Substitutions in a nanobody against an FeS cluster biogenesis protein

Target, an FeS cluster biogenesis domain-containing protein from Paenibacillus: MKITFSPAAIERLTSELSGQSSRLKLLYDTEGCGCVMNGVPTLLRIEQPEEGDVKAVSSPYEIWYEKRYEVFFEDELKVDYRPGTPSFILRSDNQTYTTHLLLLK

Starting nanobody (both chains are numbered sequentially): QVQLQESGGGLVQPGGSLRLSCAASGSNFSNNAMGWYRQVPGKERELVATIFVNGGAKFADSARGRFTISRGNAKNTVYLQMNNLKPEDTAVYYCWSASRGQPGERTWGQGTQVTVSS

Predicted starting complex, target first:
Amino acid sequence: MKITFSPAAIERLTSELSGQSSRLKLLYDTEGCGCVMNGVPTLLRIEQPEEGDVKAVSSPYEIWYEKRYEVFFEDELKVDYRPGTPSFILRSDNQTYTTHLLLLK
Amino acid sequence: QVQLQESGGGLVQPGGSLRLSCAASGSNFSNNAMGWYRQVPGKERELVATIFVNGGAKFADSARGRFTISRGNAKNTVYLQMNNLKPEDTAVYYCWSASRGQPGERTWGQGTQVTVSS
């Protein structure tokens, strides 16, 4: 799975990470019910990947994701950002996954 | 409100085939990804297949090469063709639909039982 970032997303994300190099995970967050159908895509700052995590082809950030959720996502994703909003956008050329992609630190 | 109804489950011998259908009602699904997951009692649910808005498809490793997914002409029906079925494919199969731009909003059906046994 390939994940790229728009220039606006890079500017905002680098600011949010305080300019530090960080390892990220695209999380399929199932908080509250543990139900796969209620999962919400989220970016999480991690120290180490866990068992079952796979490294994406990504630039400029190192991104991991859970293999079991790969079926939900297209092969090429983009993280975008609309300035003046509180969250990122996860999309592809064909569809928008969420306009409320949060960064959890 | 979106409503999904699965059908086409049943009892089949190993090596056999089934075609599951998922009929959607209450809204236009042309802008939704759709797919299937399955539930074996006592185990975590498994995402089996997704058909994306552009008609592209992805499959779990356990299904790749044996299953195909497609949309009907009006894009309100999704089909899962299951070939070369194995006892391990025995589960309740659920269709799902994901609305765009609204995180956490998903719809699923009531499920259809697939049993693979001699």
């Amino acid at each position: 799975m390939k994940i790229t970032f728009s220039p606006a997303a890079i500017e905002r994300l680098t600011s949010e990470l305080s300019g530090q190099s960080s390892r990220l995970k695209l999380l399929y967050d199932t908080e509250g019910c543990g139900c796969v159908m209620n999962g919400v895509p989220t970016l999480l700052r991690i120290e180490q990947p866990e068992e079952g995590d796979v490294k994406a082809v990504s630039s400029p950030y190192e991104i991991w994701y859970e293999k079991r959720y790969e079926v939900f996502f297209e092969d090429e994703l983009k993280v975008d950002y609309r300035p003046g909003t509180p969250s990122f956008i996860l999309r592809s050329d064909n569809q928008t996954y969420t306009t409320h992609l949060l960064l959890l630190k | 409100q979106v409503q999904l109804q699965e059908s086409g489950g049943g009892l089949v011998q190993p090596g056999g085939s089934l075609r599951l259908s998922c009929a959607a009602s209450g809204s236009n699904f042309s802008n939704n990804a759709m797919g299937w997951y399955r539930q074996v009692p006592g185990k975590e649910r498994e995402l089996v297949a997704t058909i994306f808005v552009n008609g592209g498809a992805k499959f779990a490793d356990s299904a790749r090469g044996r299953f195909t997914i497609s949309r009907g002409n009006a894009k309100n029906t999704v089909y899962l063709q299951m070939n070369n079925l194995k006892p391990e494919d025995t589960a309740v199969y659920y269709c799902w639909s994901a609305s765009r731009g609204q995180p956490g909003e998903r719809t699923w059906g009531q499920g259809t039982q697939v049993t693979v046994s001699s």

All structures and changes in binding are computed, not measured.

Round 1. The nanobody substitutions F59->P in CDR2 and G104->A in CDR3 produce much weaker predicted binding. The variant has no reliable placement on the target. Originally, F59 only grazes the target's V71, and G104 its N38, G39 and V40, so lost contacts explain little. Adding proline and removing glycine both restrict the backbone, which may be the cause. The starting design remains the baseline.

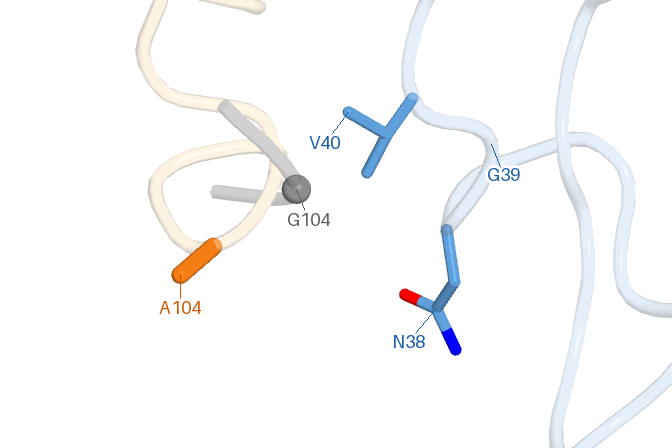
G104->A beside target N38, G39 and V40, with the old side chain gray, the new one orange and target residues blue. Dashes in these pictures mark polar contacts in a single prediction; the discussion ignores those that don't recur across predictions.

Round 2. Consider F52->L with V53->H, both in CDR2. The pair is predicted to hurt binding severely, and no dependable complex emerges. In the baseline, F52 rests against target F72, F73 and E74, where a helix gives way to a loop. V53 lies against target Q95 and hydrogen-bonds to it through the backbone. Leucine may cover less surface than the ring, or histidine may crowd Q95.

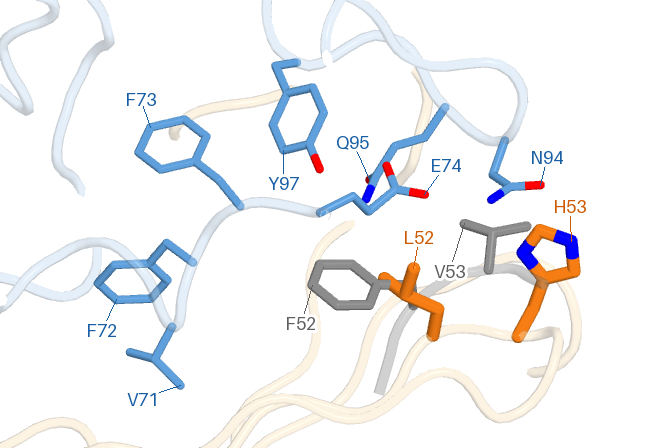
F52->L and V53->H near target F72, F73, E74 and Q95.

Round 3. With F52->I and K58->S, predicted affinity sinks far below the baseline. The binding position becomes uncertain. K58, also in CDR2, normally hydrogen-bonds to the backbone of target E70 and F73, lies along E70 and V71, and forms a salt bridge with D75. Serine lacks that reach and charge, but the ring at 52 is removed too, so neither substitution can be singled out.

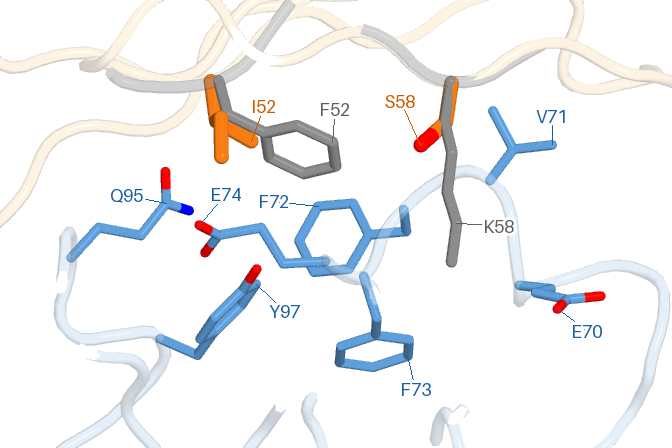
F52->I and K58->S near target E70, V71, F72, F73 and E74.

Round 4. K58->G alone produces much weaker predicted binding. The nanobody again finds no convincing pose, showing that a change here is sufficient. Lysine's positive charge suits the acidic D75 and the backbone carbonyls at the end of the target helix. Losing it is the likely cause, although glycine may also loosen CDR2.

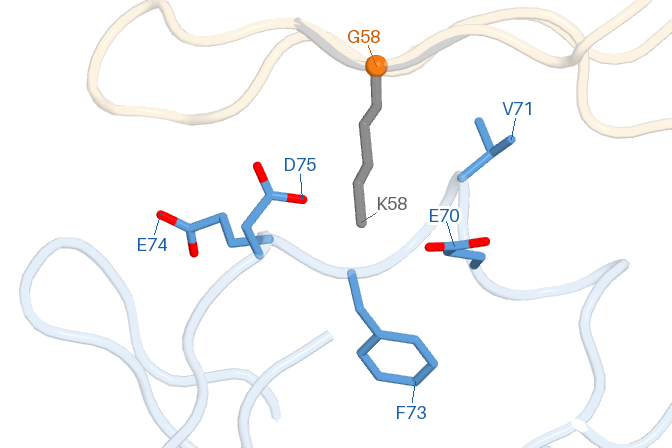
K58->G near target E70, V71, F73 and D75.

Round 5. Take N28->D in CDR1 with G101->N in CDR3. Together they help predicted binding. Neither new residue contacts the target steadily, and the backbone hydrogen bond from G101 to target T99 disappears, as do V53's contacts with Q95. The gains are in the framework: Y37 and R45 meet target V36, and D61 forms a salt bridge with target K67. The benefit appears indirect and cannot be assigned to either substitution. This variant becomes the baseline.

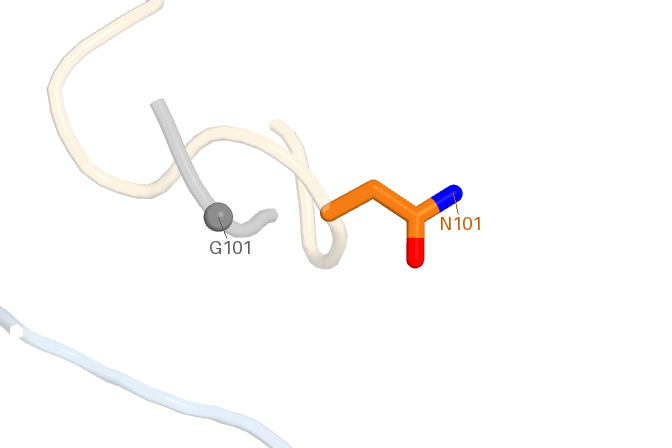
G101->N, with no target residue close enough to be drawn.

Round 6. The F52->V, K58->L variant's expected affinity falls far below the baseline. No well-defined complex is obtained. Leucine retains a hydrocarbon chain but cannot reproduce lysine's hydrogen bonds or its salt bridge with target D75, suggesting that bulk alone is insufficient at 58. The smaller valine at 52 may add to the loss.

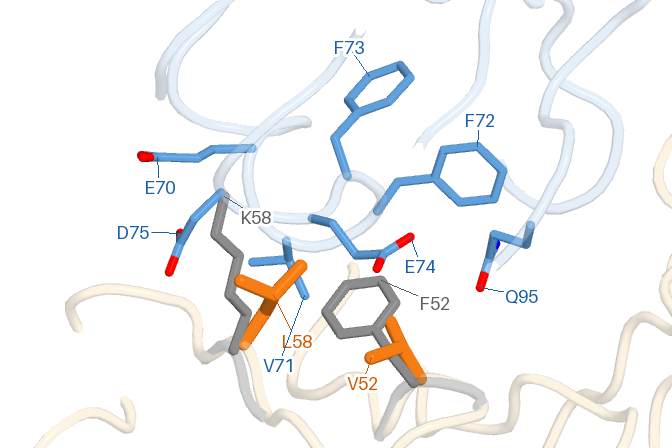
F52->V and K58->L near target V71, F72, F73, E74 and D75.

Round 7. R106->L in CDR3 produces essentially unaltered predicted binding. Arginine hydrogen-bonds to target Y28 and the backbone of M37 and G39, and lies against M37, N38 and F72. Leucine keeps only a bond from its own backbone to N38. The nanobody's L47 also leaves target V36, and P103 leaves target T96 and Y97. The contacts do not explain why these losses cost so little. The baseline keeps arginine.

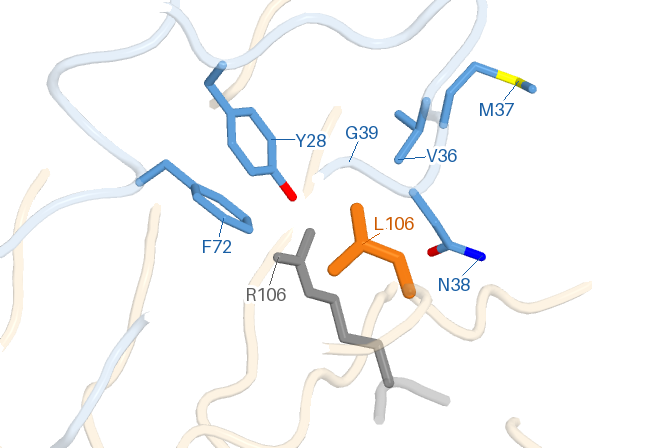
R106->L near target Y28, M37, N38, G39 and F72.

Round 8. Consider K58->T with P103->A. They hurt predicted binding badly, leaving the pose unresolved. Threonine is polar but short and uncharged, so it probably fails to replace lysine beside target D75. P103 in CDR3 rests on the target strand at T96, Y97 and T98, and alanine may reduce both that contact and the loop's rigidity.

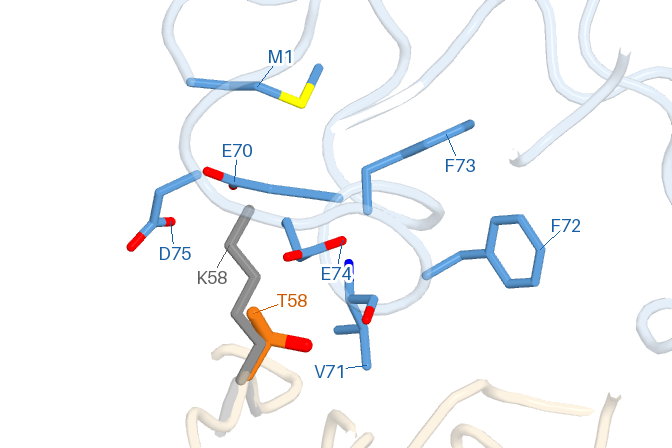
K58->T near target E70, V71, F73 and D75.

Round 9. With T50->V and R106->N, modelled affinity drops far below the baseline. The variant cannot be placed reliably. T50 in CDR2 lies against target V71 and hydrogen-bonds to its backbone; valine has a similar shape but no hydroxyl. Since R106->L was tolerated, that hydroxyl is the likelier loss, although asparagine at 106 is not tested alone.

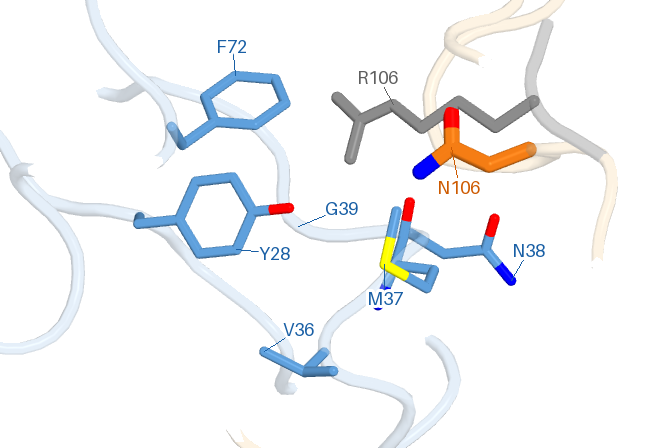
R106->N near target Y28, M37, G39 and F72.

Round 10. A33->P in CDR1 with F52->H produces weaker predicted binding. Proline, like alanine, only brushes target Q95. Histidine keeps contact with E74 and gains a hydrogen bond to Q95, but loses the target's F72 and F73. In the framework, Y37 leaves target V36 and W108 leaves target M37 and N38. A polar ring may suit this aromatic patch less well, or proline may disturb the neighboring loops.

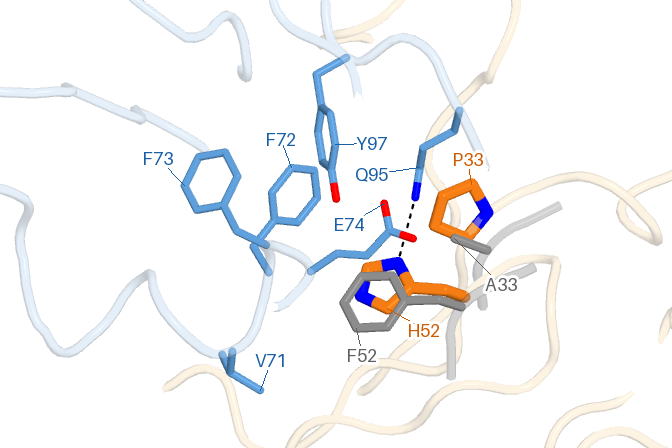
A33->P and F52->H near target F72, F73, E74 and Q95.

Round 11. Take A33->D alone. It helps predicted binding. Where alanine scarcely reaches target Q95, aspartate hydrogen-bonds to it, a natural pairing of carboxylate and amide. CDR3 also engages target F72: A98 and R100 settle against it, and R100 bonds to its backbone. These gains apparently outweigh the lost contacts of framework Y37 with target V36 and M37, and of R45 with V36. D33 joins the baseline.

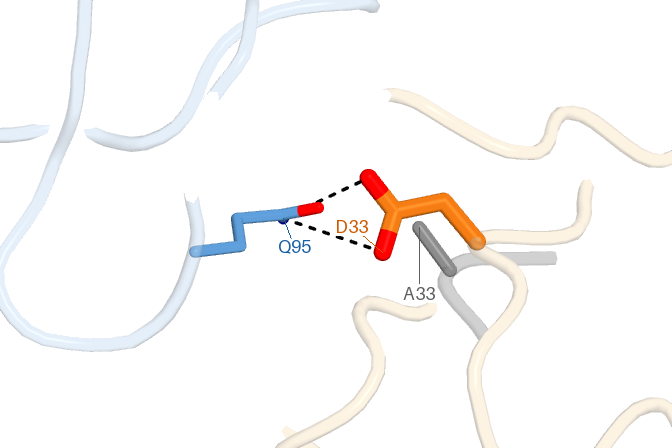
A33->D beside target Q95.

Round 12. The F52->L, V53->L variant's predicted affinity lies far below the baseline. Its pose is uncertain. V53 now makes only marginal contact with target Q95, while F52 still covers F72, F73 and E74. Leucine at 52 has fared poorly with different partners at 53, pointing toward the missing ring, though a larger residue at 53 could contribute each time.

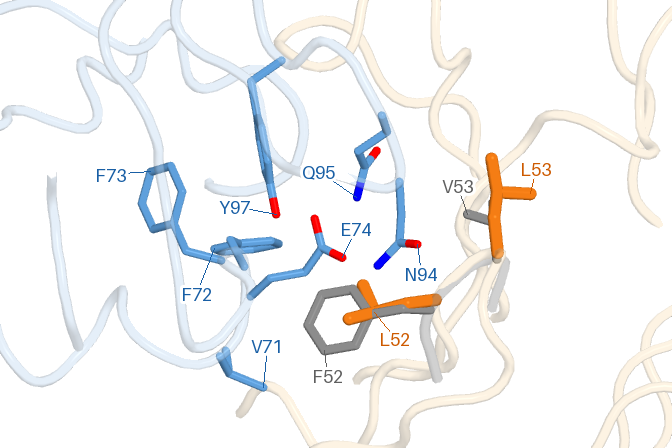
F52->L and V53->L near target F72, F73, E74 and Q95.

Round 13. T50->L with F59->L produces much weaker predicted binding. No credible placement is found. As in round 9, position 50 loses the hydroxyl that bonds to the backbone of target V71, and leucine adds bulk. F59 hardly contacts V71, but it also changes in round 1, so a structural role remains possible.

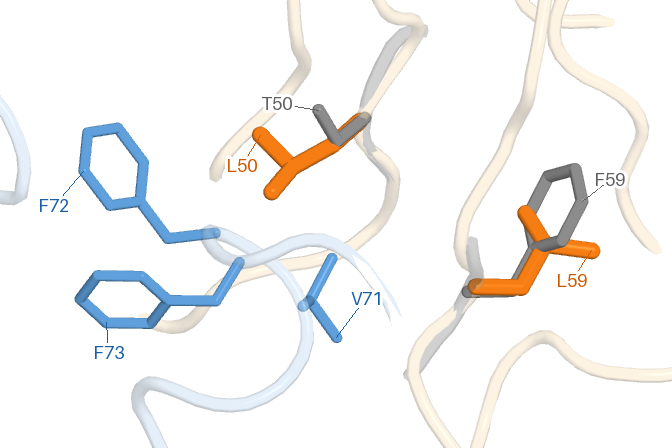
T50->L and F59->L near target V71, F72 and F73.

Round 14. Consider N32->H in CDR1 with Q102->Y in CDR3. The pair helps predicted binding. Neither original residue contacts the target consistently, nor does H32, but Y102 lays its ring against target T98. Nearby, N101 gains a backbone-to-backbone hydrogen bond with target T96. K58 also closes against target D75, and R106 regains its bond to target Y28. Tyrosine plausibly steadies CDR3 along the strand, although H32 may contribute indirectly. Both enter the baseline.

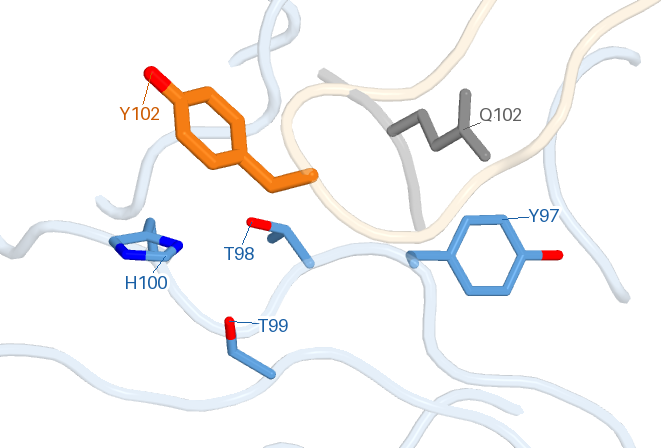
Q102->Y near target Y97, T98, T99 and H100.

Round 15. With R100->L and T107->W in CDR3, expected affinity sinks far below the baseline. The complex is no longer well defined. R100 lies against target F72 and Y97 and hydrogen-bonds to the backbone of F72, a dual role that leucine's side chain cannot fill. T107 only skims target M37, and the much larger tryptophan could also disrupt the fit.

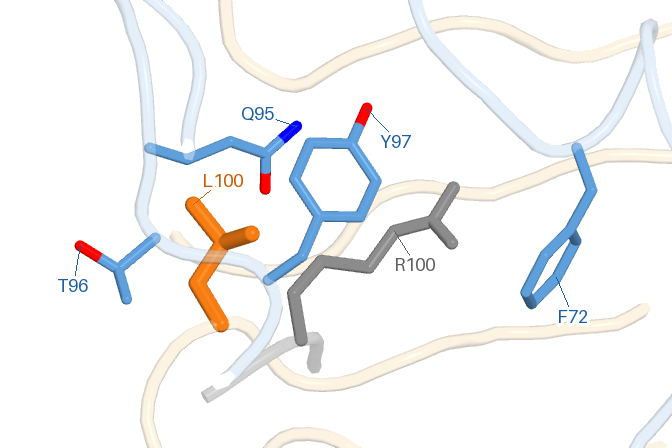
R100->L near target F72, Q95, T96 and Y97.

Round 16. Y102->F with R106->L produces much weaker predicted binding. Phenylalanine does not hold tyrosine's contact with target T98. L106 meets target T30 and F72 but loses Y28, M37 and G39. Framework W108 also reaches T30, while the contacts of L47, K58 and D61 with target V36, D75 and K67, respectively, are reduced or lost. R106->L was neutral earlier, so tyrosine's hydroxyl may matter, or this baseline may depend more on arginine.

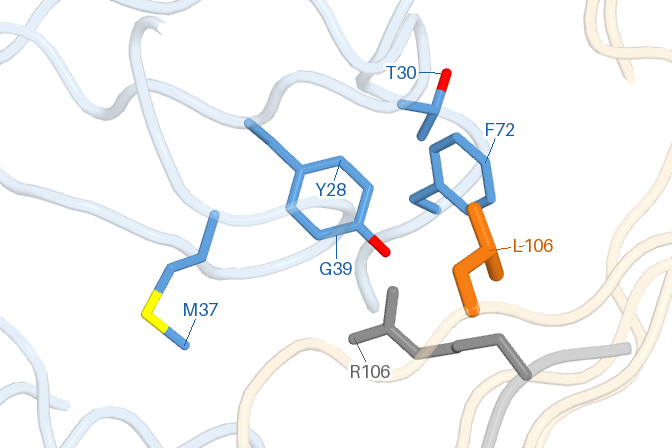
R106->L near target Y28, T30, M37, G39 and F72.

Round 17. Take N101->Y with P103->A. They hurt predicted binding severely. Y101 loses the backbone bond to target T96, while A103 merely skirts T96 to T98, where proline no longer had a steady contact. N54 leaves target N94 and A98 leaves target F72. Framework Y37 and R45 regain target M37 and V36, but R64 approaches the like-charged target K67. A change in CDR3 shape may underlie these shifts. The baseline is unchanged.

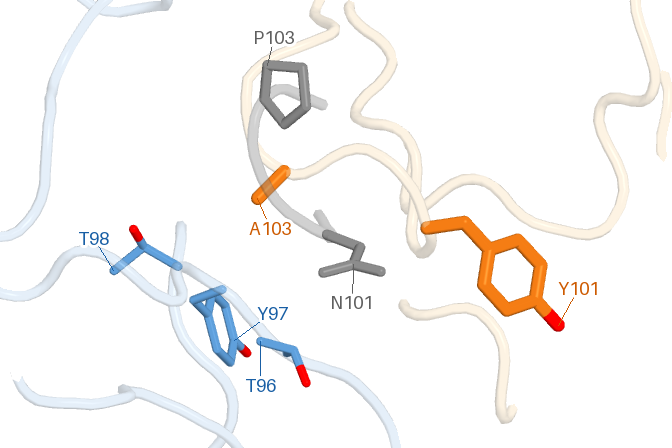
N101->Y and P103->A near target T96, Y97 and T98.

The best design is the round 14 variant, carrying N28->D, N32->H, A33->D, G101->N and Q102->Y. It is predicted to bind far better than the starting nanobody, with a confidently modelled interface.

Final nanobody: QVQLQESGGGLVQPGGSLRLSCAASGSDFSNHDMGWYRQVPGKERELVATIFVNGGAKFADSARGRFTISRGNAKNTVYLQMNNLKPEDTAVYYCWSASRNYPGERTWGQGTQVTVSS

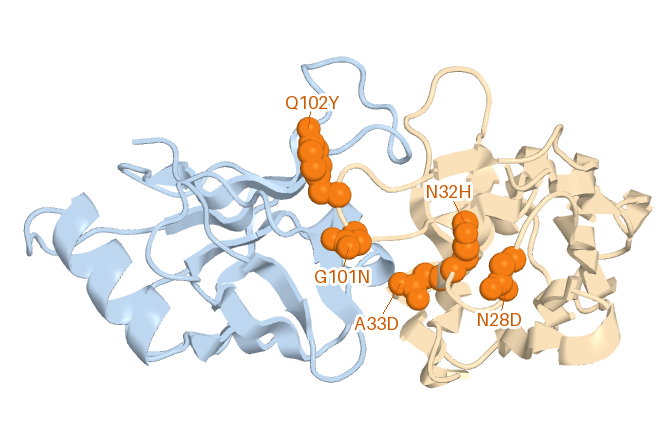
The final complex, with the target pale blue, the nanobody pale orange and side chains that differ from the start as orange spheres.

The predictions favor a binder that grips the target's K67 to F72 helix and the following loop. The clearest requirement is a long, positive side chain at nanobody position 58, pairing with target D75 and the nearby backbone. Phenylalanine at 52, beside target F73 and E74, and a small hydroxyl-bearing residue at 50, beside target V71, are also favored, though neither is tested alone. In the framework, acidic E44 and D61 complement target R68 and K67. Hydrophobic L47, W96 and W108 cover the patch formed by target V36, M37, V71 and F72.

Along the target's Q95 to T98 strand, the predictions favor a hydrogen-bond acceptor such as aspartate at 33, a backbone at 101 positioned to bond with T96, and tyrosine at 102. Arginine at 100 suits target F72 and Y97, while the need for arginine at 106 is less certain. They argue against short or uncharged residues at 58 and, on the evidence of paired substitutions, against aliphatic residues at 50 and 52 or changes to F59 and to the glycine and proline that probably shape CDR3.